# Substitutions in a minibinder against isopentenyl-diphosphate delta-isomerase

The target was isopentenyl-diphosphate delta-isomerase from Bacteroidota.

Target sequence: MESGNEYVILVNERDEPRGFMEKLPAHKGGKLHRAFSVFIFNSKGEMLLQQRAAGKYHSALLWSNACCSHPAPYSDLSNSAVRRLEKEMGIICQLKPAFHFTYKAELENGITEHEFDHVFVGVSDETPSPDKNEVENWRWISIEELVSEITKSPEKFTEWFRICYVKAVNSFNDIFHHGKILQL

Starting minibinder: EFPMKFAVTRKNGKFEVEFLEVDDDVTEEEKESLVKVIQEMTDEQLKQFLKLFAGNGEYELNEDEQ

Backbone model:
């Protein structure tokens, strides 16, 4: 199965499938399609960030959540997220669905991201072993320092991360800690 | 709710798609993309795909090998 993630699932605003399209044409046409984002926290309550590789088609070298991608048409969404986290960051971790949101942004190189994004959260103390073709660097960051960095230098973070990270933190607290560890 | 109802038949080692009903707003490009994505699947991938979409559209997998 070569290029198995070249197609995306086109959806409407209720995440109902409408069709399929190759990834690049879908992005150039701004077509609403299904996606997922994974947020990982360690036992200290720090969030895992990745820095996107220099060769990425858009948002290169920007900081973001643990990983993002698209489910293949034949793959279960949750399993797609688990497998992508392992492939891209080297972390094997169970994930909990947290929330979803629709996101649209005009990016560089004629790319429009228009996504129905399913957000997953998980807990892991594993040291990442990232795919160097996808990930330039990584770090654990306390939520307090993350908020400070985004406030001071929002341009260093991906647009979707800036939109959704607060809700991801709140979801982590609600699912795992009942709001006691992370202050925003 | 999936805007296309279709059947899939294996003929001569390839998957062929027959459209049964398509909504008025479905484009030729969308139909072609469905056919292309199905034709690039292995048998196991197609089984998973159809299981995921069974509640959204009509499908039938027929064996007609020569």
């Amino acid at each position: 199965m070569e290029s198995g993630n070249e197609y995306v699932i086109l959806v409407n605003e209720r995440d109902e499938p409408r069709g399929f399209m190759e990834k690049l044409p879908a992005h150039k046409g701004g077509k609403l399609h299904r996606a997922f984002s994974v947020f990982i926290f360690n036992s200290k309550g720090e969030m895992l960030l990745q820095q996107r590789a220099a060769g990425k088609y858009h948002s290169a070298l920007l900081w973001s959540n643990a990983c993002c991608s698209h489910p293949a048409p034949y793959s279960d969404l949750s399993n797609s997220a688990v497998r992508r986290l392992e492939k891209e960051m080297g972390i094997i971790c169970q994930l909990k669905p947290a929330f979803h949101f629709t996101y649209k942004a005009e990016l560089e190189n004629g790319i429009t991201e228009h996504e129905f994004d399913h957000v997953f959260v998980g807990v892991s103390d594993e040291t990442p072993s990232p795919d160097k073709n996808e990930v330039e660097n990584w770090r654990w960051i306390s939520i307090e320092e993350l908020v400070s960095e985004i406030t001071k230098s929002p341009e260093k973070f991906t647009e979707w991360f800036r939109i959704c990270y607060v809700k991801a933190v709140n979801s982590f607290n609600d699912i795992f800690h009942h709001g006691k560890i992370l202050q925003l | 709710e999936f805007p296309m109802k279709f059947a899939v038949t294996r003929k001569n080692g390839k998957f062929e798609v027959e459209f049964l009903e398509v909504d008025d707003d479905v484009t030729e490009e969308e139909k072609e993309s469905l056919v292309k994505v199905i034709q690039e699947m292995t048998d196991e991938q197609l089984k998973q795909f159809l299981k995921l979409f069974a509640g959204n559209g009509e499908y039938e997998l027929n064996e007609d090998e020569q």

Every structure and every effect of a substitution described here was computed rather than measured.

## Step 1: glutamate 1 to isoleucine, leucine 52 to phenylalanine

Changing the binder's glutamate 1 to isoleucine and leucine 52 to phenylalanine gave what was predicted to be a worse binder than the starting design, our reference. Glu1 had made a backbone hydrogen bond to target Arg18, although it lay near the like charge of target Glu16. Leu52, in the second helix, had rested against target Tyr74 and Ser75. The variant could not be placed reliably on the target, and neither substitution could be blamed alone.

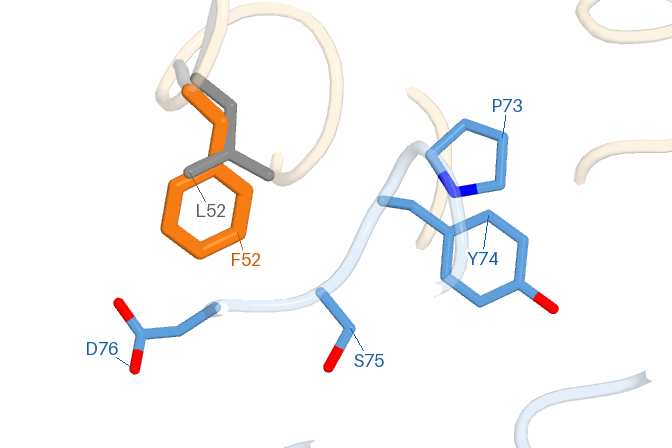
Leucine 52 to phenylalanine, with the old side chain in gray, the new one in orange, and target Pro73, Tyr74, Ser75 and Asp76 in blue. Here and below, any dashes link polar atoms that lie close in one sampled model; only those that persist from model to model count as bonds in the text.

## Step 2: valine 37 to proline

Honestly, the valine 37 to proline mutant looked like a large setback in the prediction. Val37, in the binder's first helix, had nestled against the rings of target Tyr7, Phe20 and Pro73. With proline, no dependable binding arrangement emerged. Proline lacks the backbone amide hydrogen that a helix relies on, so it may have distorted the helix just where it met the target.

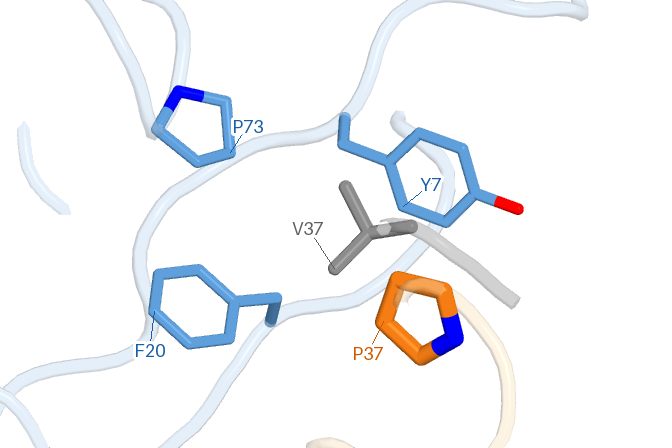
Valine 37 to proline, beside target Tyr7, Phe20 and Pro73.

## Step 3: lysine 36 to leucine

In the lysine 36 to leucine variant, predicted binding was about as strong as in the reference, which stayed in place. Lys36, also in the first helix, had only grazed target Tyr7, and leucine did the same. Presumably a hydrophobic side chain had little to gain with so little surface to bury.

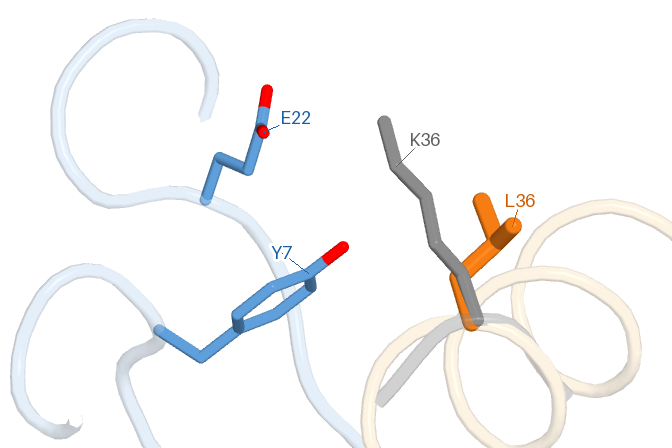
Lysine 36 to leucine, with target Tyr7 and Glu22.

## Step 4: lysine 36 to asparagine

For lysine 36 to asparagine, the computed effect was favorable, and this variant became the reference. Asn36 still only brushed target Tyr7, while farther away binder Leu52 added a contact with target Asp76. Losing the positive charge was unlikely to be the whole reason, since leucine had removed it too. A short polar side chain may have suited this spot, but the local contacts did not explain the gain.

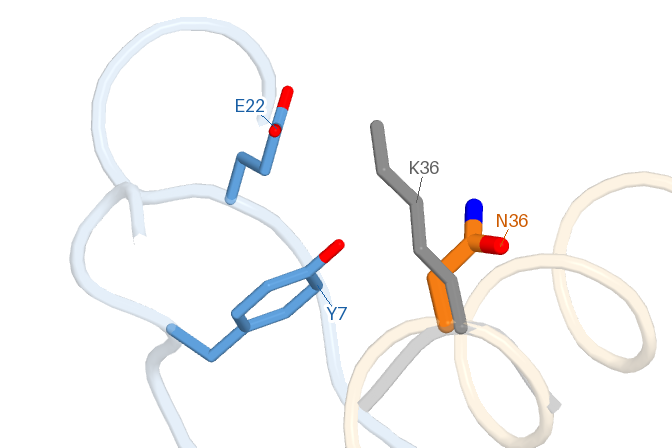
Lysine 36 to asparagine, with target Tyr7 and Glu22.

## Step 5: arginine 10 to lysine, glutamate 40 to serine

Carrying arginine 10 to lysine and glutamate 40 to serine, the binder was expected to attach about as firmly as the reference, and neither substitution was kept. Position 10, in the first strand, had no lasting contact with the target either way. In a loop, Glu40 had skimmed target Asn5 and Tyr7, and serine skimmed only the tyrosine. Binder Gln48 gained packing against target Tyr74, without any evident net benefit.

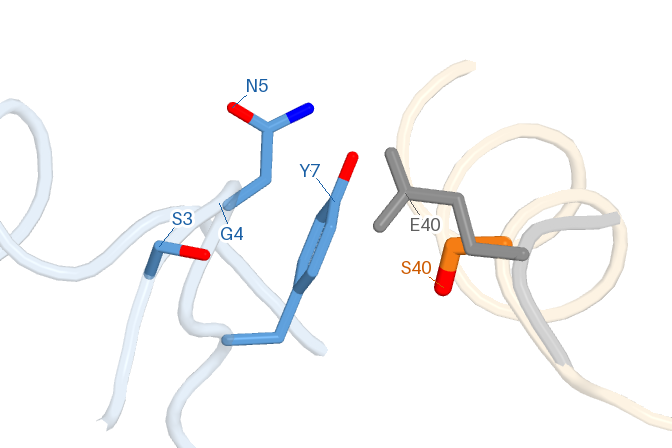
Glutamate 40 to serine, near target Ser3, Gly4, Asn5 and Tyr7.

## Step 6: leucine 52 to glutamine

Leucine 52 to glutamine probably made a worse binder, going by the prediction. Leucine had lain against target Tyr74, Ser75 and Asp76, whereas glutamine formed a hydrogen bond to the backbone of target Pro73. Binder Asn36 also gained a hydrogen bond, to target Tyr7. Polar groups must give up water to make such bonds, and here the return apparently did not cover the lost packing.

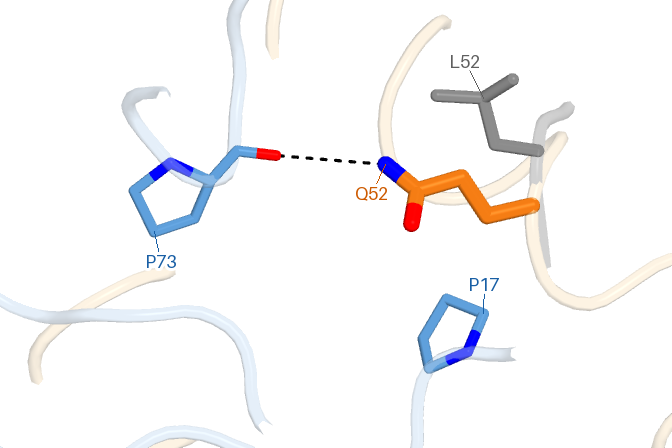
Leucine 52 to glutamine, with the old binder laid onto the new pose, near target Pro17 and Pro73.

## Step 7: serine 33 to alanine

The serine 33 to alanine mutant looked like an improvement in the prediction, so Ala33 joined Asn36 in the reference. Ser33, in the first helix, had made a hydrogen bond to the backbone of target Phe20. Alanine packed against that residue instead, and binder Asn36 now both leaned on target Tyr7 and hydrogen-bonded to it. Notice that this reversed the previous trade, giving up a hydrogen bond for nonpolar contact. A methyl group may have let the helix settle more comfortably against the aromatic rings.

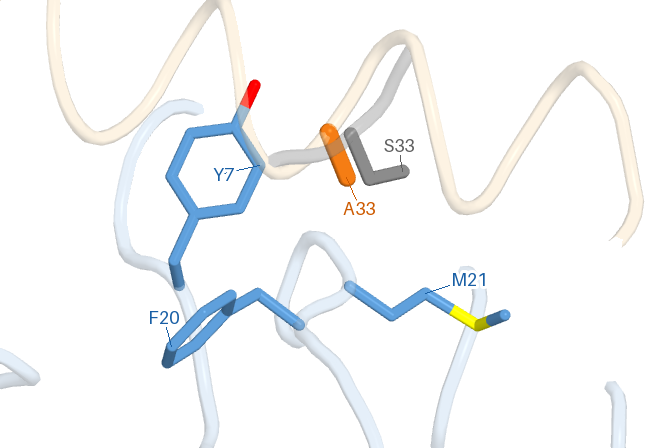
Serine 33 to alanine, beside target Tyr7, Phe20 and Met21.

## Step 8: leucine 52 to glutamine

With leucine 52 to glutamine on this updated reference, modelled binding was far weaker. Leucine's packing against target Tyr74, Ser75 and Asp76 disappeared, and glutamine found no stable partner. The losses also spread: binder Phe2 came off target Phe20, and binder Phe49 came off target Pro73 and Tyr74. That suggested the leucine helped to seat other hydrophobic side chains as well.

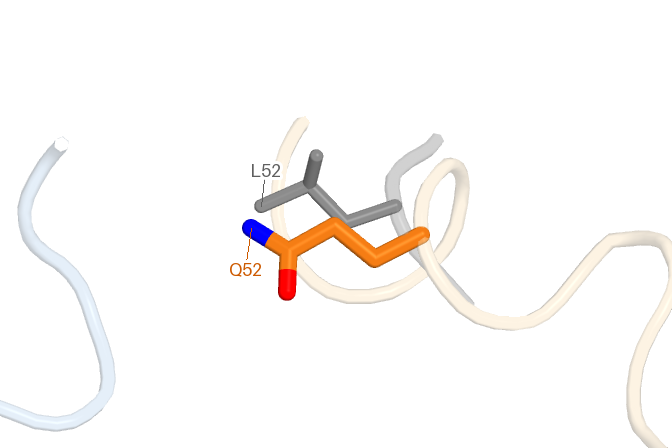
Leucine 52 to glutamine, with the old binder laid onto the new pose and no target residue near enough to draw.

## Step 9: methionine 41 to leucine, glutamine 48 to glycine

Together, methionine 41 to leucine and glutamine 48 to glycine were predicted to be highly favorable, and both entered the reference. At loop position 41, leucine packed against target Tyr74, as methionine had. In the second helix, Gln48 had also rested on that tyrosine, while glycine made only glancing contact with it and with target Pro73.

The interesting movement was at binder Leu52, which left target Tyr74, Ser75 and Asp76 for target Ile9, Phe20 and Pro73, a more hydrophobic setting. Removing the glutamine side chain may have made room for that shift, or the less flexible Leu41 may have steadied the fit. Neither substitution was tried alone, so the credit belonged to the pair.

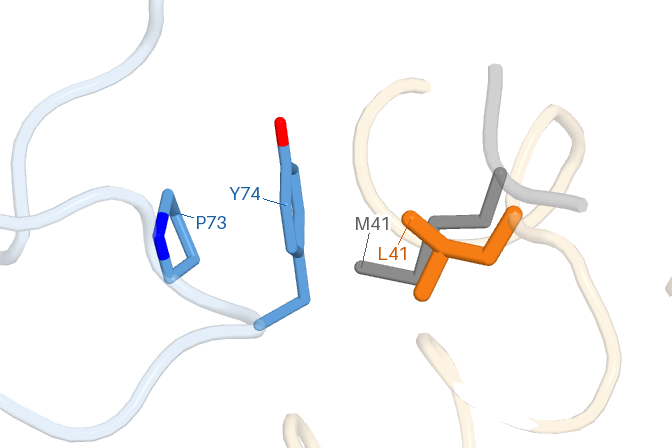
Methionine 41 to leucine, beside target Pro73 and Tyr74.

## Step 10: leucine 52 to glutamine

On this background, leucine 52 to glutamine was predicted to give a far worse binder. Glutamine exchanged the packing against target Ile9, Phe20 and Pro73 for hydrogen bonds to the backbone of target Pro73 and Ser75. Binder Glu1 lost its hydrogen bond to target Arg18, and binder Ala33 and Asn36 lost their packing against target Tyr7.

There were gains too: binder Asp25 formed a salt bridge with target Arg18, and binder Phe53 reached target Ile9 and Pro17. Apparently these could not make up for a well-seated leucine and the contacts lost with it.

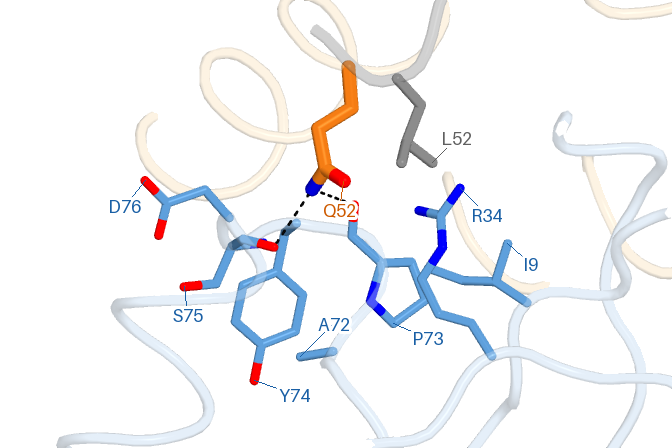
Leucine 52 to glutamine, among target residues including Ile9, Pro73 and Ser75.

## Step 11: threonine 42 to asparagine, leucine 52 to glutamine

Frankly, combining threonine 42 to asparagine with leucine 52 to glutamine looked like a big move backward in the prediction. Loop position 42 had no persistent target contact before or after. Gln52 again traded hydrophobic packing for hydrogen bonds to the backbone of target Pro73 and Ser75, while binder Phe53 settled against target Ile9, Pro17 and Phe20. Glutamine alone had been enough for a large loss, so this step said little about Asn42.

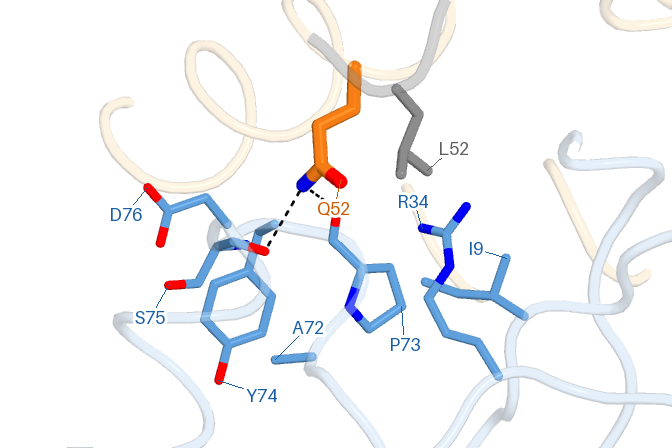
Leucine 52 to glutamine, with nearby target residues including Ile9, Pro73, Tyr74 and Ser75.

## Step 12: glutamate 1 to serine

In the glutamate 1 to serine variant, the computed hold on the target was weaker than in the reference. Glu1, at the binder's tip, had made a backbone hydrogen bond to target Arg18, whereas serine merely grazed target Glu16, Pro17 and Arg18. Binder Asp25 gained a salt bridge to that arginine, but binder Leu52 slid from target Ile9, Phe20 and Pro73 back to target Tyr74 and Ser75. A backbone bond needs no particular side chain, so glutamate may have mattered through how it positioned the end of the chain.

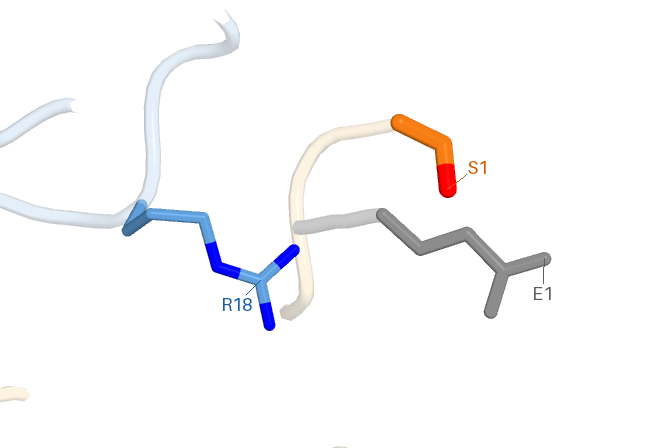
Glutamate 1 to serine, beside target Arg18.

## Step 13: threonine 42 to asparagine

Carrying threonine 42 to asparagine alone, the binder was expected to attach less firmly. Neither side chain engaged the target consistently. Even so, binder Ala33 lost target Tyr7, and binder Leu52 moved from target Ile9 and Phe20 to target Tyr74 and Ser75, as binder Phe53 picked up the isoleucine. The effect was presumably indirect, perhaps through the shape of the loop between the helices.

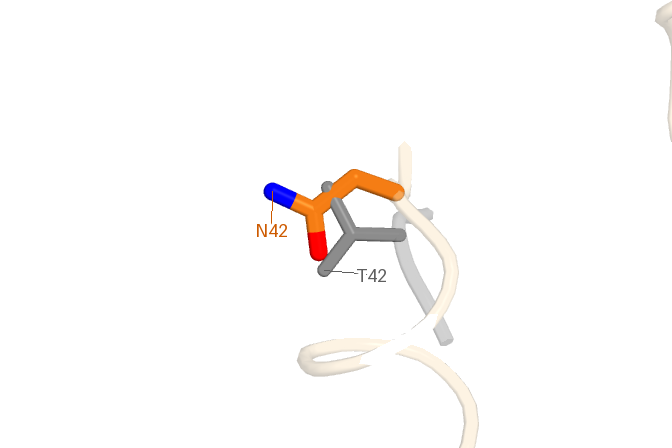
Threonine 42 to asparagine, with no target residue close enough to draw.

## Step 14: alanine 33 to valine

By prediction, alanine 33 to valine made a much worse binder. Valine packed against the same target residues as alanine, Tyr7 and Phe20, and binder Phe53 gained contact with the latter. However, binder Asn36 lost both its hydrogen bond and its packing with target Tyr7. Valine is bulkier and less at home in a helix, and it may have nudged this helix out of position.

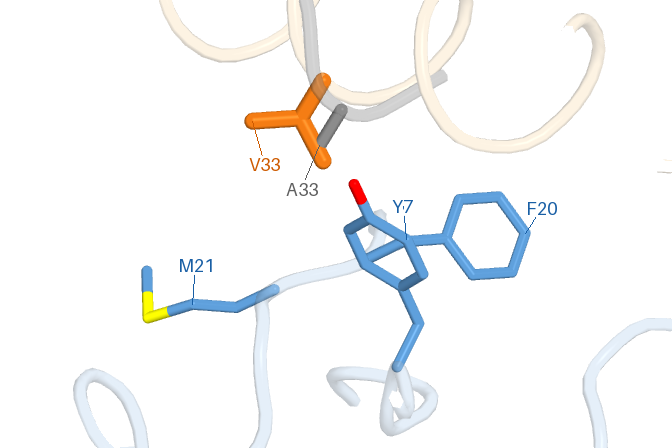
Alanine 33 to valine, beside target Tyr7, Phe20 and Met21.

## Step 15: asparagine 56 to aspartate

Honestly, the asparagine 56 to aspartate mutant looked like a setback, as modelled. This loop position held no regular contact with the target in either form, yet the binder shifted. Its Glu1 lost the bond to target Arg18, its Ala33 left target Tyr7, and its Leu52 yielded target Ile9 to binder Phe53, moving onto target Tyr74 and Ser75. The added negative charge might have been responsible, but no direct contact showed how.

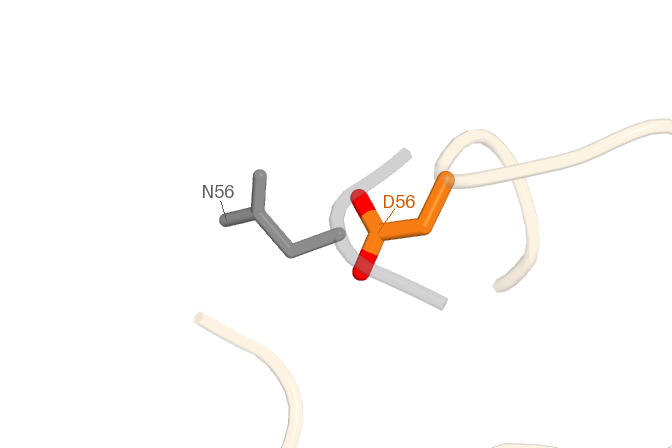
Asparagine 56 to aspartate, with no target residue within drawing distance.

## Step 16: glutamate 1 to serine, leucine 52 to glutamine

With glutamate 1 to serine and leucine 52 to glutamine, predicted binding was weaker than in the reference. This time Ser1 kept the backbone hydrogen bond to target Arg18. Gln52 again replaced leucine's packing with bonds to the backbone of target Pro73 and Ser75, and binder Phe53 gained target Ile9, Pro17 and Phe20. The loss was milder than with glutamine alone, so the two penalties did not simply add, and the contacts left the reason unclear.

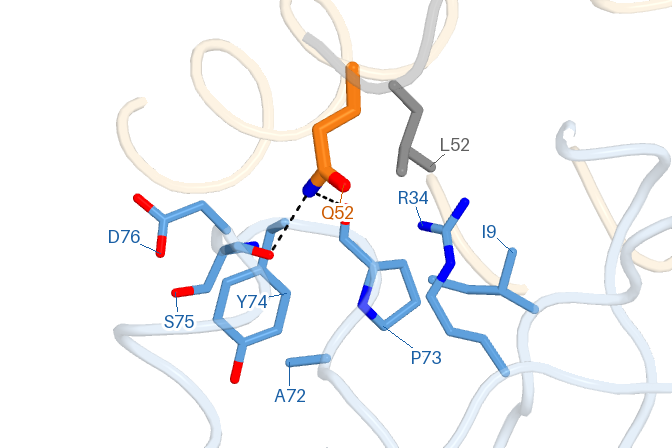
Leucine 52 to glutamine, near target residues including Ile9, Pro73, Ser75 and Asp76.

## Step 17: valine 37 to leucine, phenylalanine 49 to asparagine

For valine 37 to leucine with phenylalanine 49 to asparagine, the computed effect was strongly unfavorable. The binder sat differently on the target. Leu37 kept target Phe20 and Pro73 but exchanged target Tyr7 for Ile9 and Pro17. In the second helix, Phe49 had covered target Phe20, Pro73 and Tyr74, whereas asparagine met only target Gly19. Losing that aromatic ring was a plausible cause, although extra bulk at position 37 could also have contributed.

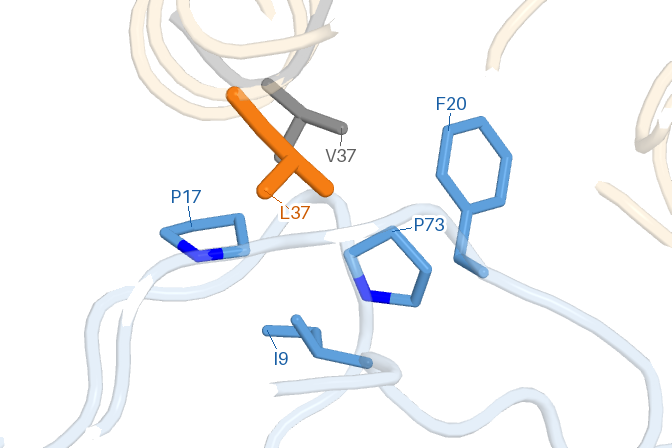
Valine 37 to leucine, with the old binder laid onto the new pose, beside target Ile9, Pro17, Phe20 and Pro73.

## The resulting design and what the target wanted

The best design was the reference from step 9, carrying serine 33 to alanine, lysine 36 to asparagine, methionine 41 to leucine and glutamine 48 to glycine. It was predicted to bind far better than the start, with a confidently modelled interface.

Final sequence: EFPMKFAVTRKNGKFEVEFLEVDDDVTEEEKEALVNVIQELTDEQLKGFLKLFAGNGEYELNEDEQ

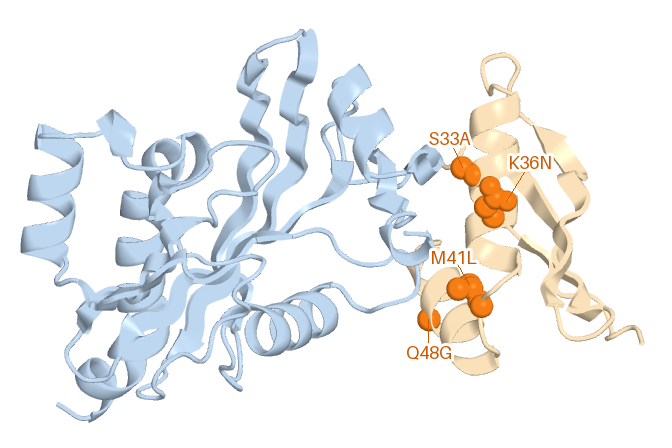
The whole final complex, with the target in pale blue, the binder in pale orange, and side chains that differ from the start as orange spheres.

The predictions favored a close nonpolar fit over target Tyr7, Ile9, Phe20, Pro73 and Tyr74. On the binder's first helix, that meant a small alanine at 33, hydrophobic Leu34 and Val37, and a short polar Asn36 bonding to target Tyr7. On the second, it meant aromatic Phe49 and aliphatic Leu52, ideally with the leucine against target Ile9, Phe20 and Pro73. Binder Leu41 and Gln45 rested on target Tyr74, and Leu41 and Gly48 were favored as a pair. At the binder's tip, Phe2 lay along target Pro17 through Phe20, while Glu1 and Pro3 held target Arg18, with glutamate preferred to serine.

The predictions argued against glutamine at binder position 52 in every background tried, against proline at 37 and valine at 33, and against pairing Leu37 with Asn49. They also favored leaving binder Thr42 and Asn56 alone, although neither steadily touched the target. Throughout, a hydrogen bond gained at the cost of hydrophobic packing was predicted to be a poor trade.